User: The target is ribosomal RNA small subunit methyltransferase G: MFLLTDALQDLGLSLSTQQIDQLLAYTDLIQRWGAVYNLTAIRDREGILRHHLADSLAVVGPLLRRCADLGIPTQSLLDVGSGAGLPGVVVAIACPEIAVDCVDKVAKKAAFVQQVATELELPRLRSLHSRVEALRGQYAVITSRAFASLADFTGCTGHLLREGGVWMAMKGAMPEQEMAALPATVQVREVDKLPVPGVQRCLVWMERHPEA

The starting design is a 65-residue minibinder: MRRKVTREELEQMKRDLVQPNIIGFRMNMRMEELGFTEEELEAFKEADDAFNEKMEALLDELDRQ

The predicted pose of the binder on its target:
Amino acid sequence: MFLLTDALQDLGLSLSTQQIDQLLAYTDLIQRWGAVYNLTAIRDREGILRHHLADSLAVVGPLLRRCADLGIPTQSLLDVGSGAGLPGVVVAIACPEIAVDCVDKVAKKAAFVQQVATELELPRLRSLHSRVEALRGQYAVITSRAFASLADFTGCTGHLLREGGVWMAMKGAMPEQEMAALPATVQVREVDKLPVPGVQRCLVWMERHPEA
Amino acid sequence: MRRKVTREELEQMKRDLVQPNIIGFRMNMRMEELGFTEEELEAFKEADDAFNEKMEALLDELDRQ
């Protein structure tokens, strides 16, 4: 049996009762809405908790460390092609001081995230129905699970990265070939291996090359 | 012959498409509570998907002008 509280303890996360209730309500919404609209491939509750929420929660510690390093009182995060809002919604719940925008080119997916923001009362979570290329704005952190390559991810979103900002790419196995294929204008700062049982998961942190 | 859409109008149309999808989801949840069959719910999902496909295709076409 999967217990959300055990996963939080293993990750070293201290969340309030309200935040835990929000994560469970989010799981309920994914399950109900996903049955109708095919938001994710995983439809059962334990699968959603184990493989979607736990994976997204695993980024919270590393993200908070990076936000502290950036020294910004209010951090802004863009989640590109978020689908059901992963990891963006989980970040918004776990880190209420971070302003989170979830963008997806599919109206139904943007609608789902908007409904989540309303029902869970997350005033700093916004949903944007748009292609990322058409967005304007400046974000401290840009994350995605949706791109086939790191070069595509950074190339499509560079216009949205604020000065001193960072990309946080969620990957399974270490993407050595993708990192080697990055253009000279982008450098890998760090790779965090995430403690997800039974699978390989990592975060690739990238930034504009200082001389670019 | 229709006139060209402005960029502002196109962006508003994209925002406008979000609300019908929220309404569609709420109606689906209501129908589940009332006991609509799995076949009936799927029929509404198919109609909703077709509407969105047509609207997204229209937005893409207008964006290319």

Where do they meet?

Reply: Two binder helices cover a site that includes the target's helical residues Arg32, Trp33, Val36 and Tyr37, its stretch from Lys105 to Gln115, and its strand residue His129, with Arg131 in a loop nearby. All structures and binding outcomes here are computed, so experiments might show something different.

User: How does K14R/I22A/L59Y fare?

Reply: It is predicted to bind far worse, with no reliable placement on the target. In the starting binder, Lys14 makes a backbone hydrogen bond to target His129, Leu59 grazes that histidine, and Ile22 rests against target Ala111 and Gln114. Alanine may leave a gap, or tyrosine may crowd the site, but their effects cannot be separated.

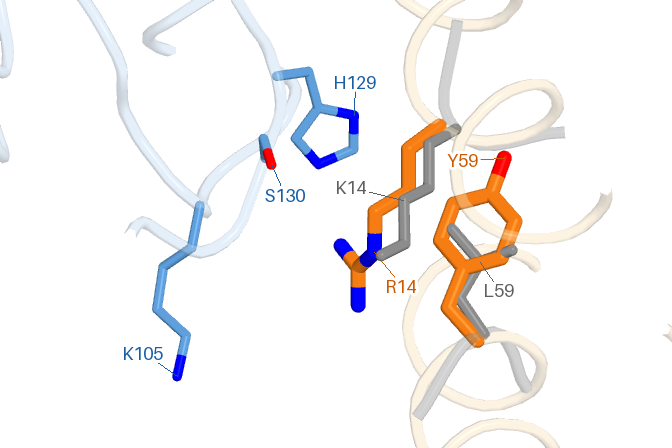
K14R and L59Y near target Lys105, His129 and Ser130, with old side chains gray, new ones orange and target residues blue. Throughout, dashed lines are the polar contacts of just the one model drawn; some don't hold up in repeat predictions, and the text doesn't count them.

User: What about F25E/D49E?

Reply: This candidate ranks far worse, and its pose is uncertain. Binder Phe25 normally lies against target Arg32, Trp33 and Tyr37, while binder Asp49 forms a salt bridge with target Lys108. A charge probably suits the aromatic patch poorly, though the longer acid at 49 could also matter.

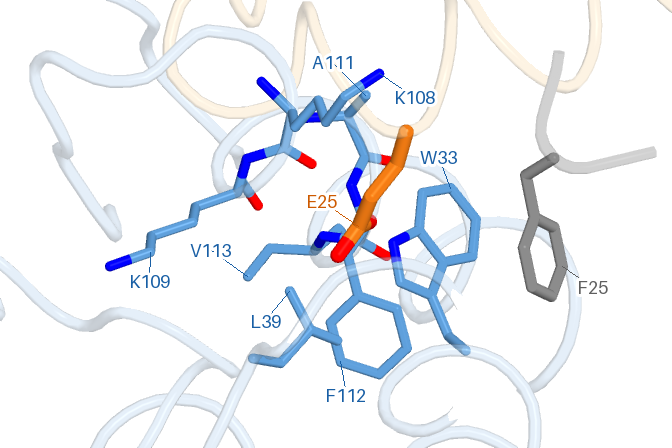
F25E laid onto the earlier pose, near target Trp33, Lys108 and Phe112.

User: And V18Y/E56R?

Reply: The modelled interface deteriorates sharply, leaving no trustworthy new contacts. Binder Val18 originally meets target Ala111, and binder Glu56 hydrogen-bonds to the target's His129 and Ala107 backbone. Tyrosine may be too bulky, and arginine cannot accept hydrogen bonds as glutamate does.

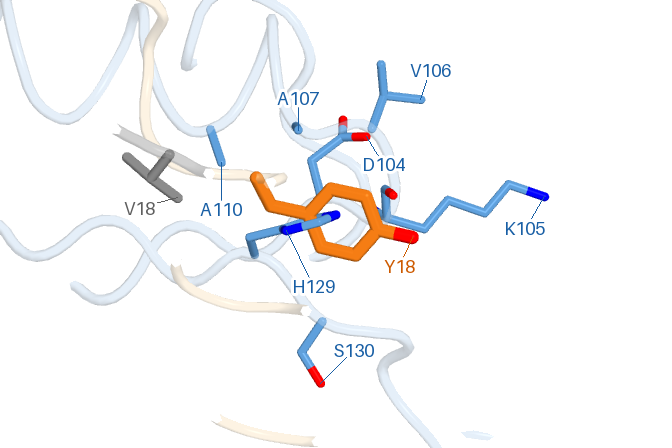
V18Y superimposed on the earlier pose, near target Ala107, Ala110 and His129.

User: What does L17R/E32N do?

Reply: Predicted binding is much worse, with no dependable pose. Binder Leu17 sits against target Ala107 and His129, whereas binder Glu32 has no steady partner. That makes the charge at 17 the likelier cause.

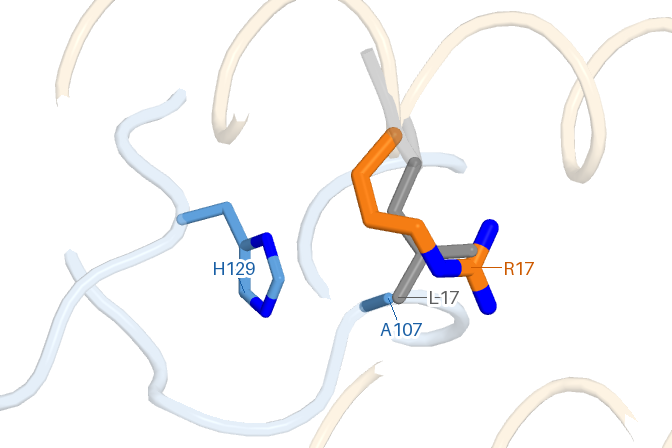
L17R beside target Ala107 and His129.

User: How about R26E?

Reply: It ranks far worse. Binder Arg26 donates a hydrogen bond to target Gln115, which glutamate's side chain cannot do. Repulsion from target Glu119 is also possible, although the new pose is too uncertain to tell.

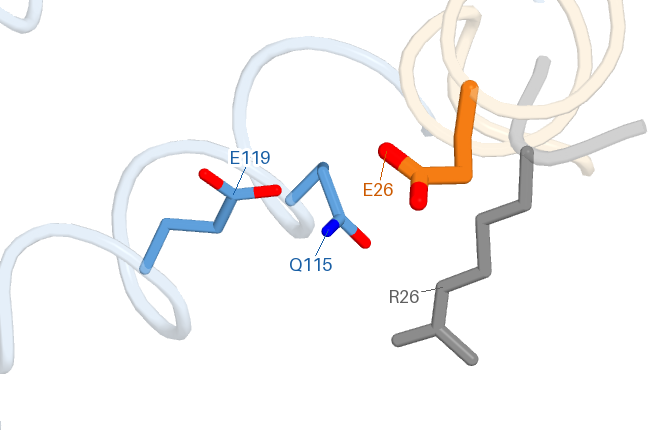
R26E overlaid on the earlier pose, with target Gln115 and Glu119.

User: What happens with L17K?

Reply: This too is predicted to bind far worse and cannot be placed reliably. As a lone replacement, it suggests that leucine's spot against target Ala107 and His129 tolerates positive charge poorly.

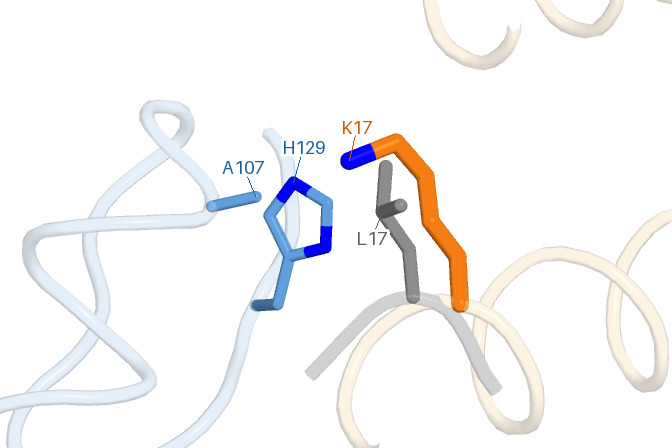
L17K next to target Ala107 and His129.

User: And L17I?

Reply: The ranking is essentially unchanged. Isoleucine keeps the contacts with target Ala107 and His129, consistent with a nonpolar preference, and binder Gly24 gains a backbone hydrogen bond to target Tyr37. The start remains the working design.

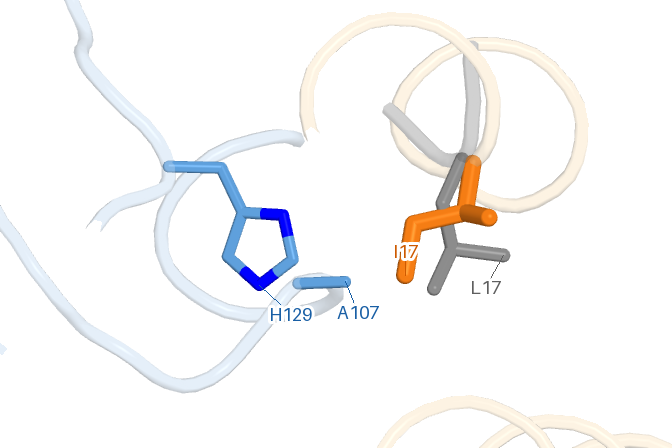
L17I with target Ala107 and His129.

User: What follows from E56K?

Reply: The modelled interface deteriorates severely, and no clear pose emerges. Lysine probably cannot replace this second-helix glutamate as a hydrogen-bond acceptor for the target's Ala107 backbone and His129.

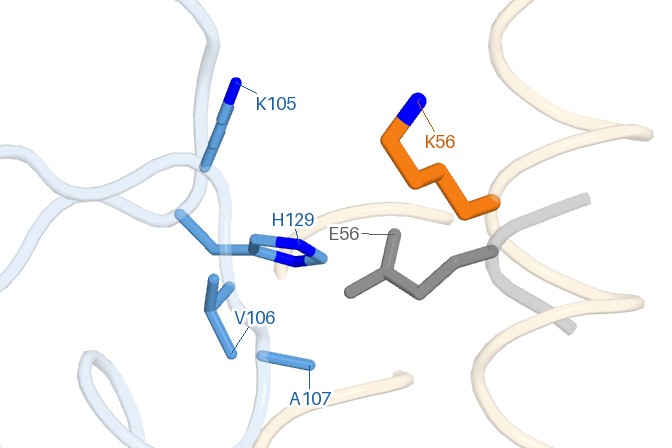
E56K among target Lys105, Val106, Ala107 and His129.

User: How does K14R/F25L/D63E compare?

Reply: It is predicted to bind better and becomes the working design. Binder Arg14 keeps the backbone bond to target His129 and now leans against it too. Binder Leu25 retains target Trp33 and Tyr37 but loses the Arg32 contact and the backbone bond to Tyr37, while binder Glu63 preserves a salt bridge to target Arg131. New bridges join binder Glu11 and Glu33 to target Arg136 and Arg32, respectively. No single replacement can take the credit.

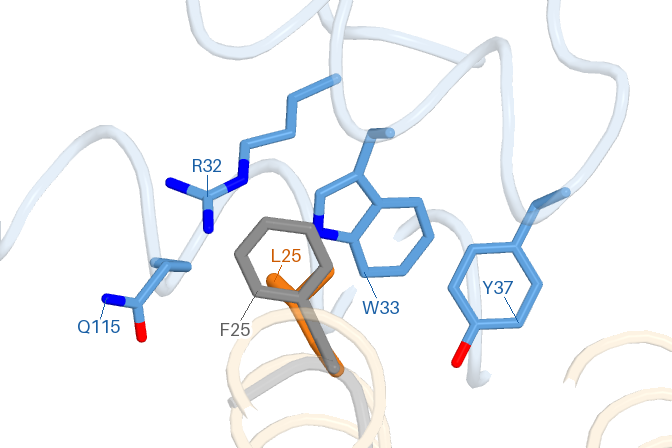
F25L near target Arg32, Trp33 and Tyr37.

User: What about P20L/L25F on that design?

Reply: The modelled interface improves, so both are carried forward. Neither residue at binder position 20 touches the target steadily, and phenylalanine, like leucine, meets target Trp33 and Tyr37. Binder Arg14 adds a hydrogen bond to target His129 and contact with Ser130, and binder Val18 reaches target Ala110. The recently gained salt bridges disappear, as does binder Leu17's contact with target His129. Removing proline may steady the first helix, but that effect is not isolated.

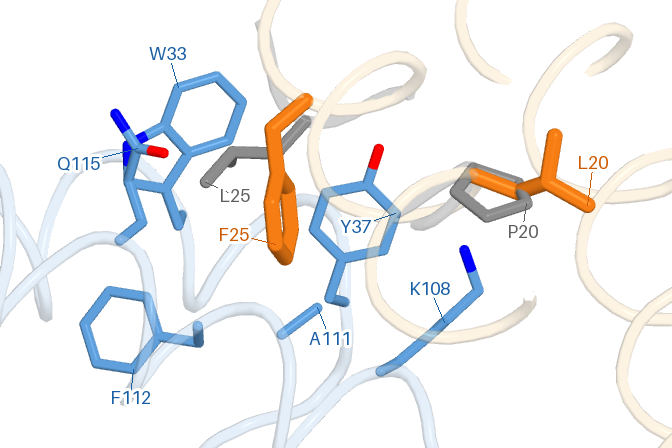
L25F and P20L, with target Trp33, Tyr37, Lys108 and Ala111.

User: What does K45M do?

Reply: It ranks about the same and is not kept. From the second helix, methionine maintains lysine's contact with target Val36 and adds Tyr37, without evident benefit.

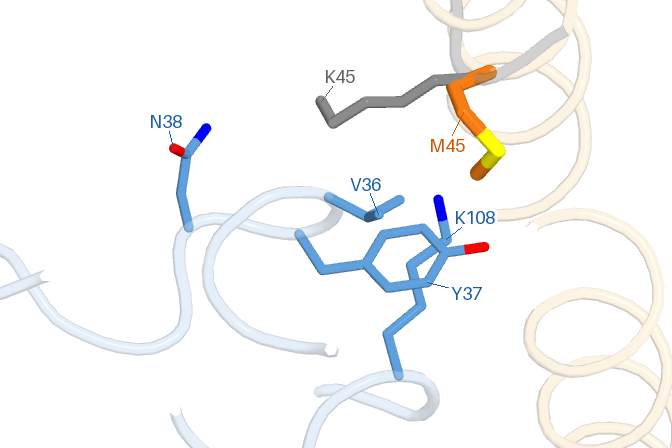
K45M near target Val36, Tyr37 and Asn38.

User: And N21M/E56M/L59A?

Reply: This candidate is predicted to bind far worse, with its placement unresolved. In the working design, Asn21 hydrogen-bonds to target Lys108, Glu56 bonds to target Ala107 and His129, and Leu59 brushes that histidine. Losing the polar side chains plausibly hurts, though the blame cannot be divided.

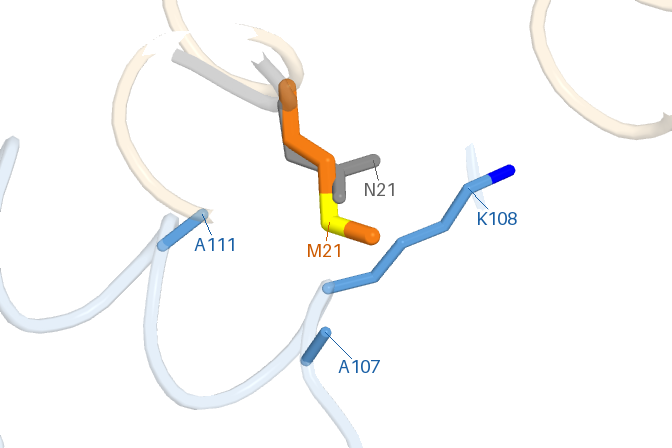
N21M beside target Ala107, Lys108 and Ala111.

User: How does K45L fare?

Reply: Predicted binding stays about level, so the binder keeps Lys45. Like methionine, leucine touches target Tyr37 as well as Val36, suggesting that extra nonpolar contact here adds little.

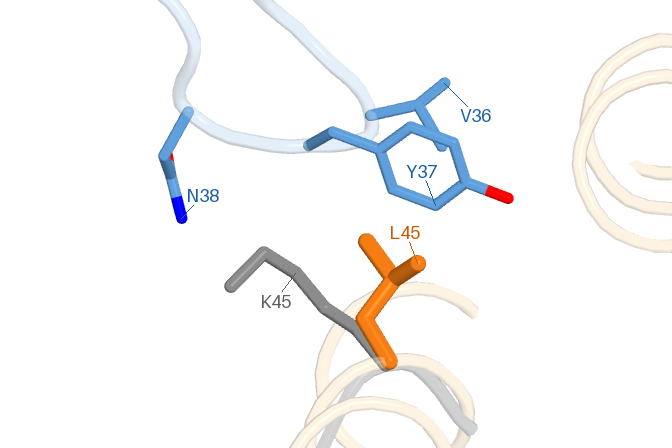
K45L with target Val36, Tyr37 and Asn38.

User: What about L17V/F25Y?

Reply: It ranks much the same and is not adopted. Binder position 17 shifts from target Ala107 to His129. Binder Tyr25 keeps the aromatic contacts and adds target Arg32, Val36 and a backbone bond to Tyr37. Losses may offset this: binder Arg14 gives up a hydrogen bond to target His129, and binder Asn52 leaves target Lys108.

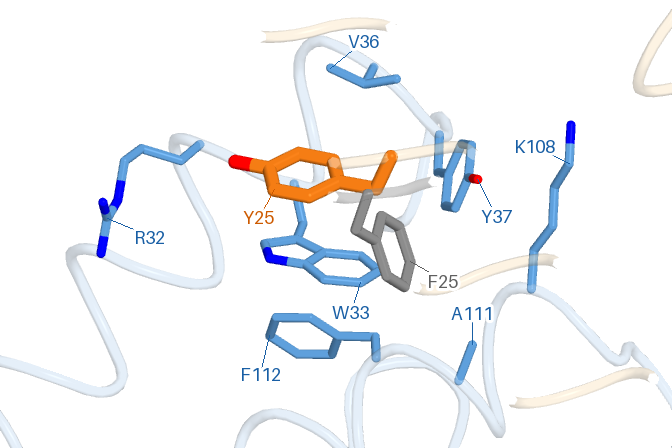
F25Y among target Arg32, Trp33, Val36 and Tyr37.

User: And R14P/E32Q?

Reply: The modelled interface deteriorates. Proline still touches target His129 but lacks arginine's hydrogen bonds and its contact with target Ser130. Binder Glu56 also loses its bond to that histidine, and binder Arg7 leaves target Arg136. Binder Leu17 regains target His129 and binder Gln32 skims target Val36, apparently without compensating. Proline, which can distort helices, is the likelier cause.

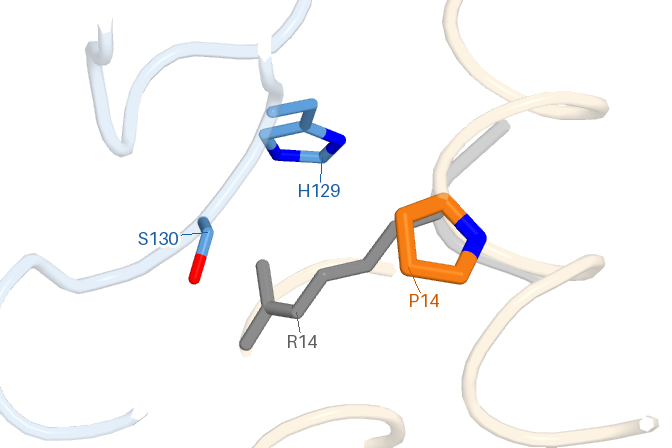
R14P beside target His129 and Ser130.

User: What happens with D60Q?

Reply: The ranking hardly moves, and the binder keeps Asp60. Glutamine loses aspartate's salt bridge to target Arg131, but binder Glu63, unpaired with it in the working design, takes it up. The acids may substitute for each other.

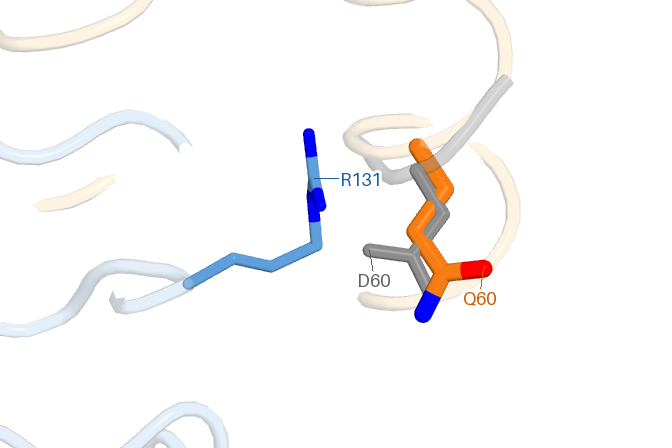
D60Q near target Arg131.

User: How about M29Q?

Reply: It is predicted to bind better and is carried forward. Methionine at this first-helix position has no steady target contact, and glutamine only grazes target Arg32. The contacts do not explain the gain.

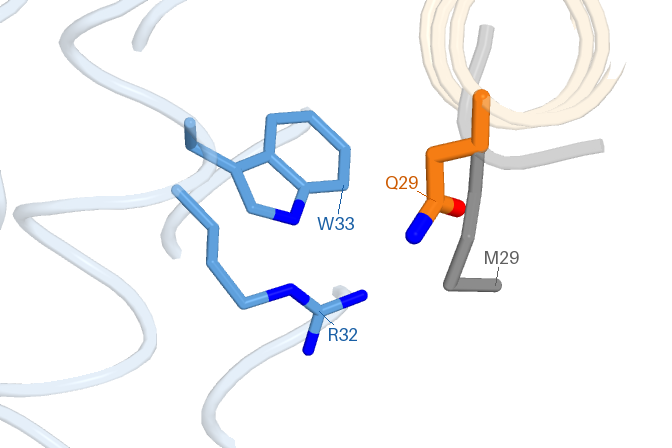
M29Q near target Arg32 and Trp33.

User: Which design is best overall?

Reply: The one carrying K14R/P20L/M29Q/D63E, which ranks far better than the start and has a confidently predicted interface: MRRKVTREELEQMRRDLVQLNIIGFRMNQRMEELGFTEEELEAFKEADDAFNEKMEALLDELERQ

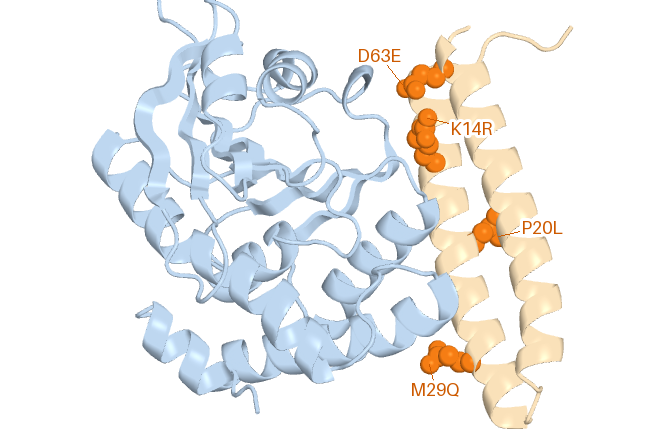
The final complex, with the target pale blue, the binder pale orange and side chains that differ from the start as orange spheres.

User: What does this target want from a binder?

Reply: On the binder's first helix, the predictions favor nonpolar side chains at 17, 18 and 22 against the target's Ala107 to Gln114 surface, and phenylalanine, tyrosine or leucine at 25 against target Trp33 and Tyr37. The best designs also place Arg14 against target His129, with leucine at 20 and, in the very best, glutamine at 29.

On the second helix, they favor Glu56 as an acceptor for the target's Ala107 backbone and His129, acids at 48 and 49 facing target Lys108, and an acid at 60 or 63 for target Arg131. Binder position 45 is tolerant. The predictions argue against positive charge at 17 or 56 and glutamate at 26 and, less certainly because other replacements came with them, against glutamate at 25 and proline at 14.